The surface that the binder covers lies at the C-terminal end of hemolysin from Erwiniaceae, as far as the sequence used here extends. It is a mostly helical patch with a few loop residues, mixing hydrophobic, polar and charged side chains. The binder is an antibody Fv with a heavy and a light chain. Every structure and outcome below is computed, with binding predicted from a model's assessment of the interface and never measured.

The target sequence: MDKVYYLNKLRNCPSTDILDIVTSYMRKKLPGDDLSSFEGAYDHRKAELIMNETYSEVPSEVWRLVC

The starting design: VH: QVELVQSGAEVKKPGESLKISCKGSGYNFTKVVIGWVRQAPGKGLEWMGIILLKNSFTRYSPSFQGQVTISADKSISTAYLQWSSLKASDTAMYYCARESTRRYSSWMDYWGQGTLVTVSS VL: DIALTQPASVSGSPGQSITISCTGTSSDIISSSYVSWYQQHPGKAPKLMIYEDSKRPSGVSNRFSGSKSGNTASLTISGLQAEDEADYYCSSWLRNTPIEVFGGGTKLTVL

Here is the predicted structure of the unmutated complex.
Amino acid sequence: MDKVYYLNKLRNCPSTDILDIVTSYMRKKLPGDDLSSFEGAYDHRKAELIMNETYSEVPSEVWRLVC
Amino acid sequence: QVELVQSGAEVKKPGESLKISCKGSGYNFTKVVIGWVRQAPGKGLEWMGIILLKNSFTRYSPSFQGQVTISADKSISTAYLQWSSLKASDTAMYYCARESTRRYSSWMDYWGQGTLVTVSS
Amino acid sequence: DIALTQPASVSGSPGQSITISCTGTSSDIISSSYVSWYQQHPGKAPKLMIYEDSKRPSGVSNRFSGSKSGNTASLTISGLQAEDEADYYCSSWLRNTPIEVFGGGTKLTVL
Repeated sequence: MDKVYYLNKLRNCPSTDILDIVTSYMRKKLPGDDLSSFEGAYDHRKAELIMNETYSEVPSEVWRLVC
Repeated sequence: QVELVQSGAEVKKPGESLKISCKGSGYNFTKVVIGWVRQAPGKGLEWMGIILLKNSFTRYSPSFQGQVTISADKSISTAYLQWSSLKASDTAMYYCARESTRRYSSWMDYWGQGTLVTVSS
Repeated sequence: DIALTQPASVSGSPGQSITISCTGTSSDIISSSYVSWYQQHPGKAPKLMIYEDSKRPSGVSNRFSGSKSGNTASLTISGLQAEDEADYYCSSWLRNTPIEVFGGGTKLTVL
């Protein structure tokens, strides 16, 4: 599964606290080949929640706040 | 012409409060990340934390978490560094800098002139 | 604790090349992140010399070069000049804990 697939699932999380809980559970069952795409989606969704915005691509200055 | 202008030198006593400023001028500060850097006399540079001016989101070095407050007023393109109760060990030069960022990288391309804070009885 | 280690001092003669090292105390700090280098003359604000391991900002002489191998970054100054005498700091962003750290600094003396 690609980043967009996981990002769409994670967009149901309303806060960074819920995001961290949900992703900790999802990581336990994650196919090994999907890890890079999943972590990219996690970082992207975390940026959206911090900024209270939806992005197709996270702005470069926002990455300083996330990772 | 990007420029960062800091407030003037301060001489304070232990226990006093202080708020110093860093005003940016130039084009398009809505995406600006401002970092604060401390340099004690004769010592090296220490990263204190950052603020995104758009929404005042902050990130602190663990060494400075709870010791200072970083804030901003985006309407005047200004970031602040604030102490509620100064200690003699707060004597240092304090620089602000604009951080440029990509995913996994950051660098400080424009620096303020520094604000010398002296705390002595 | 996460730190960047630099030699306290280096020296060279005019016209020579010198290298300043920056090594992460954890084995993968520098290999998994980008390094910047700053020059600081006494009483002045730091100046960015290198970013993203090896890139020079506009206005920085090509005598300054950055490189990275494993967990060590290096700043090399060729054609050493008297005005290069300054303190030099490496820095790196710790992405898992999104904070910046500076190395302890290196005093360059031109003899």

Residues are numbered sequentially along each chain, not by an antibody scheme. Binder residues are marked heavy or light, and all others belong to the target. Each step is made on the best design so far and compared with it.

What does heavy p.Arg102Thr do in CDR-H3, where the arginine's contacts are unknown because the starting design cannot be placed reliably on the target?

Predicted affinity rises, and the change is carried forward. The binder now takes up a defined position, with heavy Thr102 just brushing the target's Ser60 and Trp63. With so little contact, the gain probably comes from removing a long, positively charged side chain that fits poorly here.

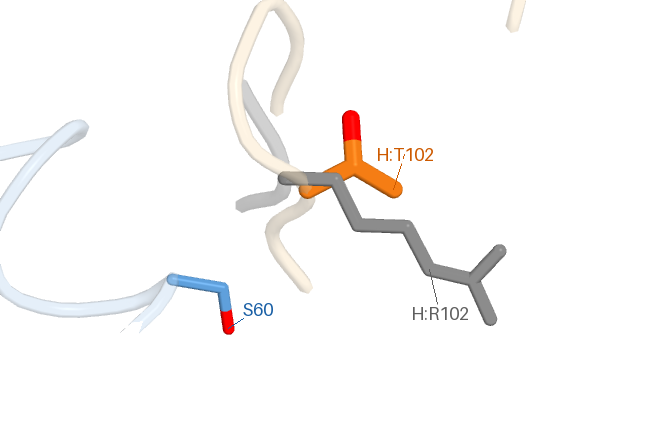
Heavy p.Arg102Thr is shown beside Ser60, with the old side chain in gray, the new one in orange and the target's residues in blue. The close-ups each come from a single predicted structure, whose polar contacts are dashed; the text counts only contacts that most of the models share.

Heavy Glu99, also in CDR-H3, forms a salt bridge with Arg64. What follows from heavy p.Glu99Trp?

The design ranks about the same, and the glutamate stays. The tryptophan only grazes Arg64. Heavy Thr101 gains packing against Ser60, while heavy Ile50 loses it against Arg64 and heavy Leu52 against Glu61. This particular salt bridge appears to be dispensable.

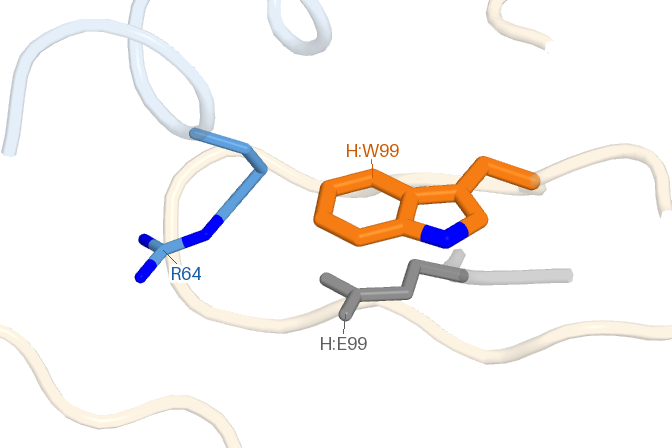
Heavy p.Glu99Trp is shown with the target's Arg64.

Heavy Thr101 in CDR-H3 hydrogen-bonds to Ser60 and the backbone of Glu61, and rests against Glu61 and Arg64. How does heavy p.Thr101Arg fare?

Predicted affinity falls steeply, and the model can no longer place the binder with confidence. Threonine offers a hydroxyl close to its own backbone, which suits a tight approach to a helix. Arginine is probably too long for that space and would bring a positive charge near Arg64.

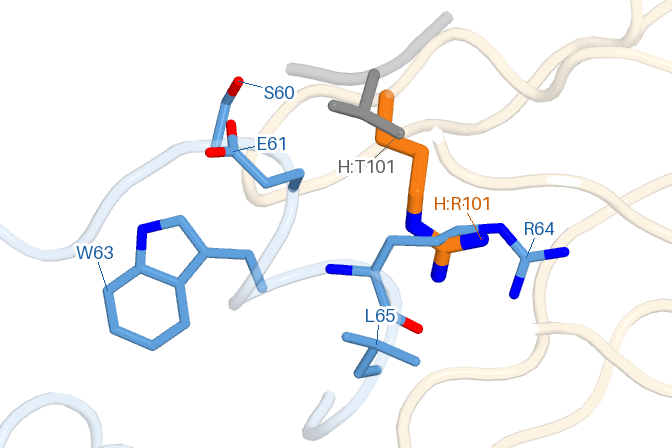
Heavy p.Thr101Arg is laid onto the earlier design's pose, among Ser60, Glu61, Trp63, Arg64 and Leu65.

What about heavy p.Ser106Glu, which replaces a CDR-H3 serine that hydrogen-bonds to Arg64 and lies against it?

The change is predicted to be harmless but brings no gain, so it is not kept. The glutamate packs against Arg64 without a hydrogen bond or salt bridge, and heavy Arg59 gains contact with Leu65. Placing opposite charges close together seems insufficient without the geometry to pair them.

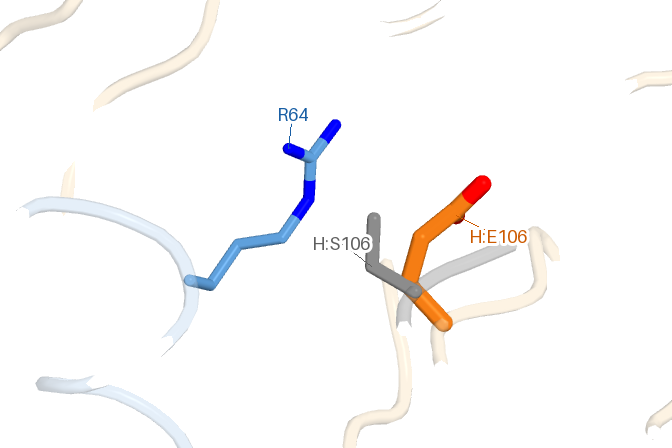
Heavy p.Ser106Glu appears next to the target's Arg64.

Heavy Thr102 makes only glancing contact with Ser60 and Trp63. What happens with heavy p.Thr102Gln?

The variant ranks lower, and its position on the target becomes uncertain. Glutamine and arginine both lead to this uncertainty, which suggests that length matters here even without a charge.

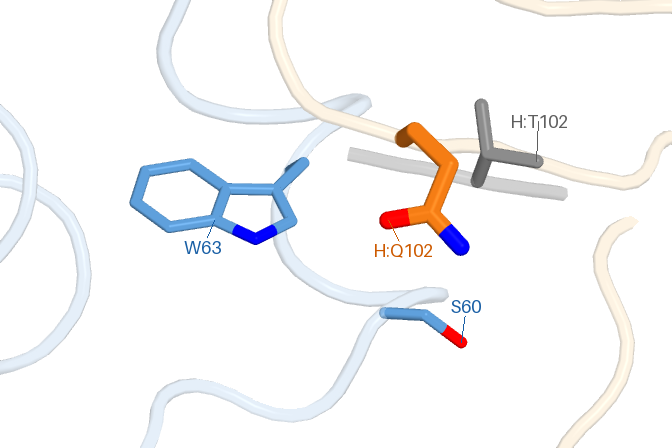
Heavy p.Thr102Gln is drawn with Ser60 and Trp63 of the target.

In CDR-L3, light Pro98 sits against Val66 and Cys67. What is the effect of light p.Pro98Thr?

Predicted affinity increases greatly, making this the best design so far. Light Thr98 hydrogen-bonds through its backbone to Arg64 and packs against Leu65. Proline has no amide hydrogen and restricts the backbone, so replacing it plausibly lets the loop make this bond.

Other contacts shift too. Heavy Lys54 gains a salt bridge with Glu53, heavy Arg59 meets Leu65, and heavy Thr101 settles against Ser60. Heavy Arg103 gives up a salt bridge with Asp43, and heavy Ser106 loses its hydrogen bond and packing with Arg64.

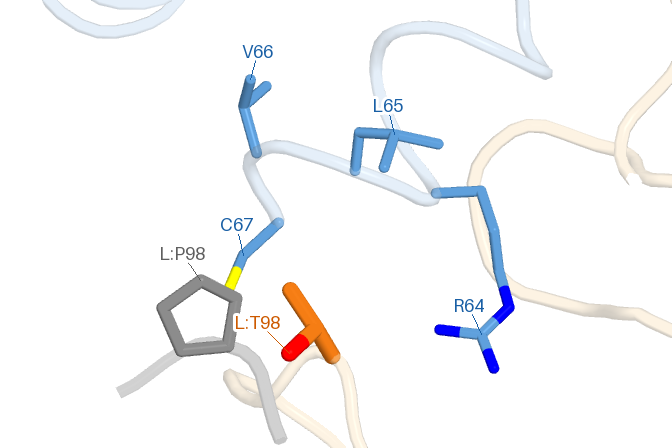
Light p.Pro98Thr is shown alongside Arg64, Leu65, Val66 and Cys67.

Heavy Glu99 still pairs with Arg64. What does shortening it through heavy p.Glu99Asp do?

Predicted affinity is essentially unchanged, and the glutamate is retained. Aspartate makes the same salt bridge, so either acid seems able to reach. Heavy Thr101 trades its packing against Ser60 for a hydrogen bond to that residue's backbone, and heavy Arg103 pairs with Asp43 again.

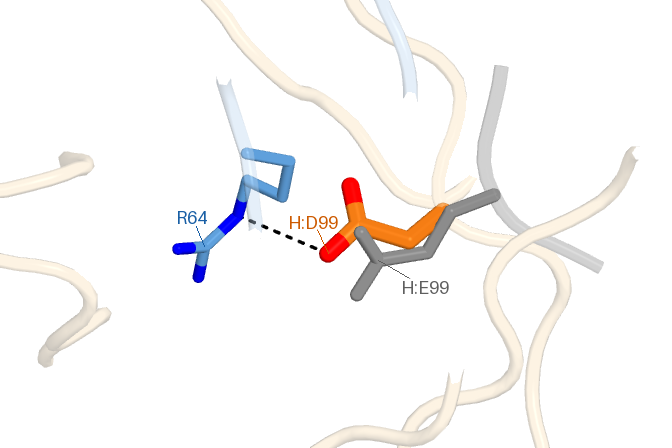
Heavy p.Glu99Asp is drawn beside the target's Arg64.

Heavy Thr58 in CDR-H2 skims Leu65. Heavy Thr101 hydrogen-bonds to Ser60 and Glu61 and packs against Ser60 and Arg64, while heavy Arg103 in CDR-H3 lies on Trp63 and bonds to the backbone of Cys67. How does heavy p.Thr58Met/p.Thr101Glu/p.Arg103Leu compare?

It comes out far behind in the prediction, with no dependable placement on the target. A glutamate at heavy position 101 could disrupt the hydrogen bonds and repel Glu61, but the three changes cannot be judged separately.

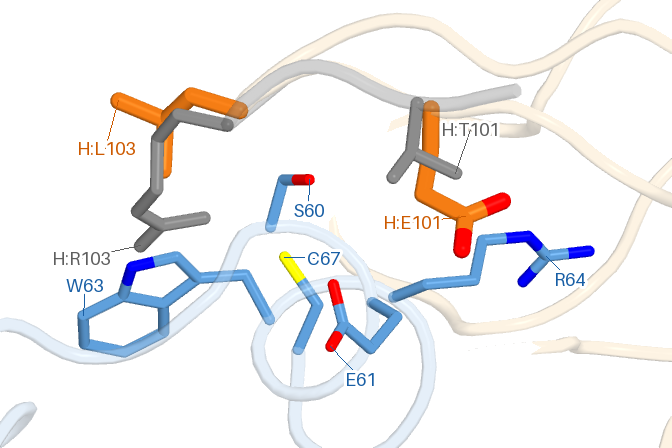
Heavy p.Thr101Glu/p.Arg103Leu is shown with Ser60, Glu61, Trp63, Arg64 and Cys67.

What if heavy p.Glu99Lys reverses the charge of the glutamate that pairs with Arg64?

Predicted affinity decreases. The binder adopts a different pose, in which the lysine makes only faint contact with Cys67. Since tryptophan and aspartate are both tolerated here, repulsion from Arg64 is a likelier cause than the missing salt bridge.

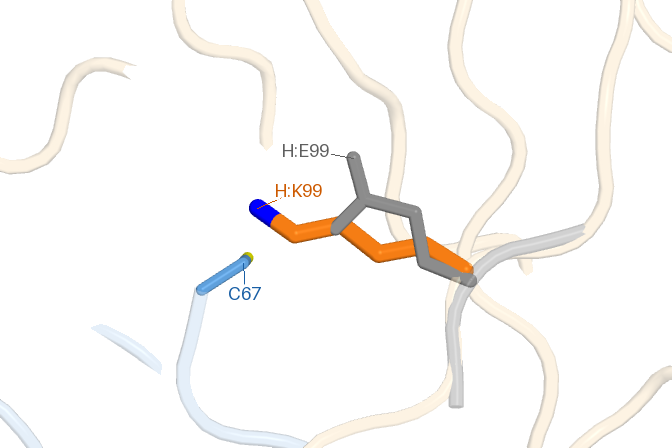
Heavy p.Glu99Lys is shown near Cys67, with the old binder laid onto the new pose.

Heavy p.Glu99Met/p.Thr101Ile/p.Arg103Lys alters the glutamate paired with Arg64, the threonine bonded to Ser60 and Glu61, and the arginine touching Trp63 and Cys67. Where does it rank?

It ranks far lower, and the model finds no convincing arrangement for the complex. Isoleucine is branched like threonine but lacks the hydroxyl. Losing that group is a plausible cause, although the other two changes may contribute.

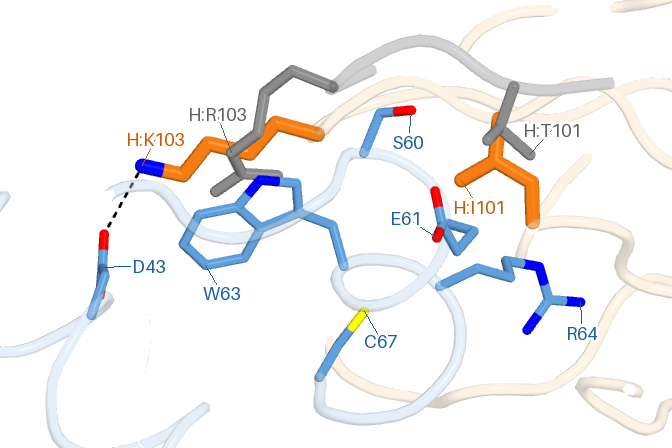
Heavy p.Thr101Ile/p.Arg103Lys appears with Asp43, Ser60, Glu61, Trp63, Arg64 and Cys67.

Heavy Thr102 now just brushes Ser60. What comes of heavy p.Thr102Val, which exchanges its hydroxyl for a methyl group?

The change is predicted to be harmful. Valine makes no lasting contact with the target, and neighboring heavy Thr101 loses hydrogen bonds to Ser60 and the Glu61 backbone. Heavy Arg103 exchanges its bond to Cys67 for the salt bridge with Asp43. Heavy position 102 thus seems to favor a side chain that is polar as well as small, perhaps to maintain the loop's shape.

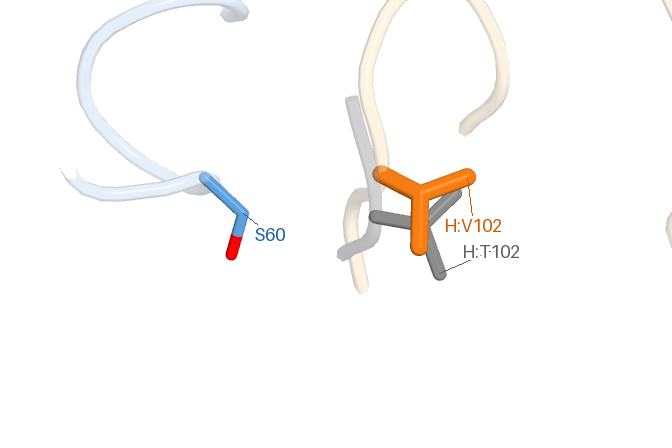
Heavy p.Thr102Val is drawn next to the target's Ser60.

Neither heavy Val32 in CDR-H1 nor light Leu94 in CDR-L3 touches the target consistently, while heavy Glu99 pairs with Arg64. What does heavy p.Val32Ser/p.Glu99Asp do together with light p.Leu94Ile?

Predicted affinity falls sharply. The aspartate keeps the salt bridge, and the other two new residues still have no stable contact. Heavy Thr101 loses both hydrogen bonds to Ser60, and heavy Ile50 comes off Leu65. New contacts from heavy Val33 and heavy Ser106 to Arg64, and from heavy Arg103 to Asp43, do not compensate. Because the aspartate alone is tolerated, one or both of the other changes, or the combination, may disturb how the loops are supported.

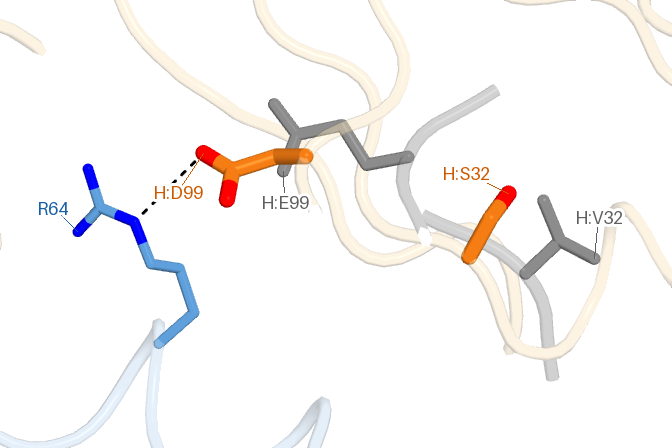
Heavy p.Val32Ser/p.Glu99Asp is shown with the target's Arg64.

Light Thr97 in CDR-L3 grazes Cys67. How does the design respond to light p.Thr97Tyr?

It comes out behind in the prediction. The tyrosine finds no steady partner, and again heavy Thr101 loses its bonds to Ser60 and heavy Ile50 its contact with Leu65. Packing appears between heavy Val33 and Arg64, heavy Thr101 and Trp63, and heavy Arg103 and Asp43. The bulky ring may nudge the binder into a less favorable fit.

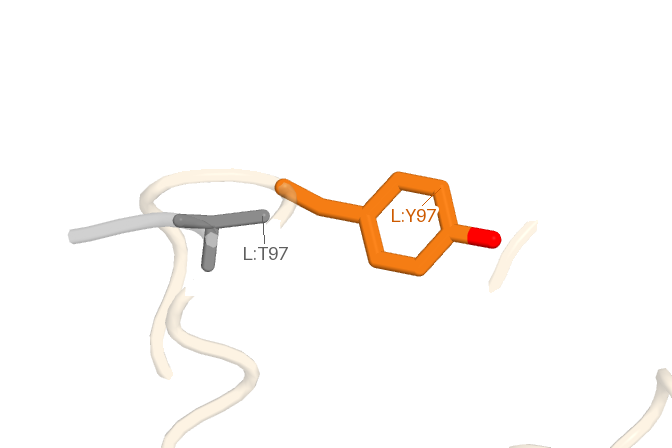
Light p.Thr97Tyr is shown with the old binder laid onto the new pose and no target residue close enough to draw.

Light Thr98 bonds through its backbone to Arg64 and rests on Leu65. What is the result of light p.Thr98Gln?

Predicted affinity decreases by a wide margin. Glutamine hydrogen-bonds to the backbones of Trp63 and Val66 and, like the earlier proline, packs against Val66 and Cys67. Heavy Thr101 swaps packing on Ser60 for a bond to its backbone, heavy Arg103 trades Cys67 for Asp43, and heavy Ser106 bonds to Arg64 again. Glutamine has an amide hydrogen on its backbone too, so removing proline cannot be the whole explanation for threonine's advantage. Its compact shape probably helps seat the loop at Arg64 and Leu65.

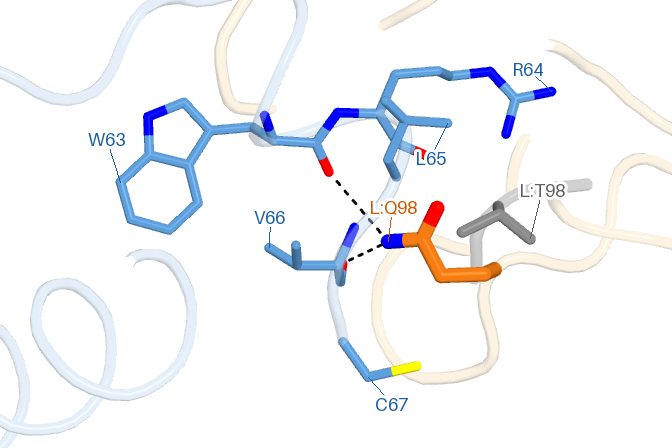
Light p.Thr98Gln is drawn among Trp63, Arg64, Leu65, Val66 and Cys67.

Heavy Leu52 in CDR-H2 lies against Glu61 and Leu65, heavy Glu99 pairs with Arg64, and heavy Ser106 only skims that arginine. How does heavy p.Leu52Arg/p.Glu99Val/p.Ser106Asp fare?

It ranks higher, and all three changes are kept. Heavy Arg52 forms salt bridges with Glu53 and Glu61 while packing against Met51 and Leu65. Heavy Val99 has no consistent contact, but heavy Asp106 now packs against Arg64 and forms a salt bridge with it. Heavy Thr101 gains packing against Glu61, whereas heavy Lys54 loses its bridge to Glu53, heavy Arg103 its bond to Cys67, and light Thr98 its packing on Leu65.

Arginine's hydrocarbon stem and charged tip plausibly suit a patch where hydrophobic and acidic residues meet, and the aspartate seems to take over the role of heavy Glu99. No single change can be given the credit.

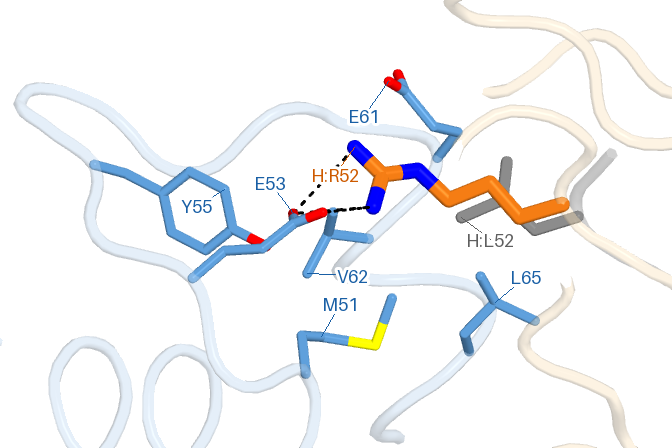
Heavy p.Leu52Arg is shown with Met51, Glu53, Tyr55, Glu61, Val62 and Leu65.

The best design overall carries heavy p.Leu52Arg/p.Glu99Val/p.Arg102Thr/p.Ser106Asp and light p.Pro98Thr. Its predicted affinity is far above that of the start, and its interface is modelled with moderate confidence.

The final design: VH: QVELVQSGAEVKKPGESLKISCKGSGYNFTKVVIGWVRQAPGKGLEWMGIIRLKNSFTRYSPSFQGQVTISADKSISTAYLQWSSLKASDTAMYYCARVSTTRYSDWMDYWGQGTLVTVSS VL: DIALTQPASVSGSPGQSITISCTGTSSDIISSSYVSWYQQHPGKAPKLMIYEDSKRPSGVSNRFSGSKSGNTASLTISGLQAEDEADYYCSSWLRNTTIEVFGGGTKLTVL

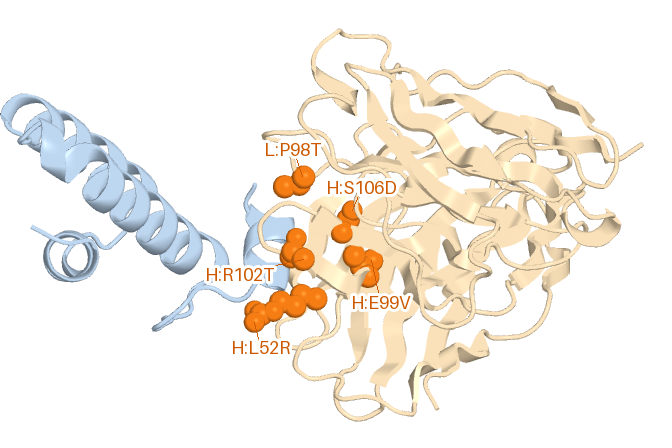
The whole final complex is shown with the target in pale blue, the binder in pale orange and the side chains that differ from the start as orange spheres.

What, then, does this target want from a binder?

The predictions favor surrounding Arg64, with acids at heavy Asp106 and light Glu100, a backbone hydrogen bond from compact light Thr98, and packing from heavy Ile50 and light Trp93. They favor a small hydroxyl-bearing residue, heavy Thr101, against Ser60 and Glu61, with small, polar heavy Thr102 beside it and heavy Arg103 lying on Trp63. In the best-ranked CDR-H2, heavy Arg52 meets the acidic Glu53 and Glu61, heavy Asn55 bonds to Glu53, and heavy Arg59 bonds to the Leu65 backbone. Aromatic heavy Phe57 covers the target's hydrophobic Ile50, Met51 and Leu65.

The predictions disfavor lysine at heavy position 99, larger replacements for heavy Thr101, long or nonpolar side chains at heavy position 102, tyrosine at light position 97, and proline or glutamine at light position 98. Every variant that loses the hydrogen bonding between heavy Thr101 and Ser60 ranks lower, even when it gains contacts elsewhere.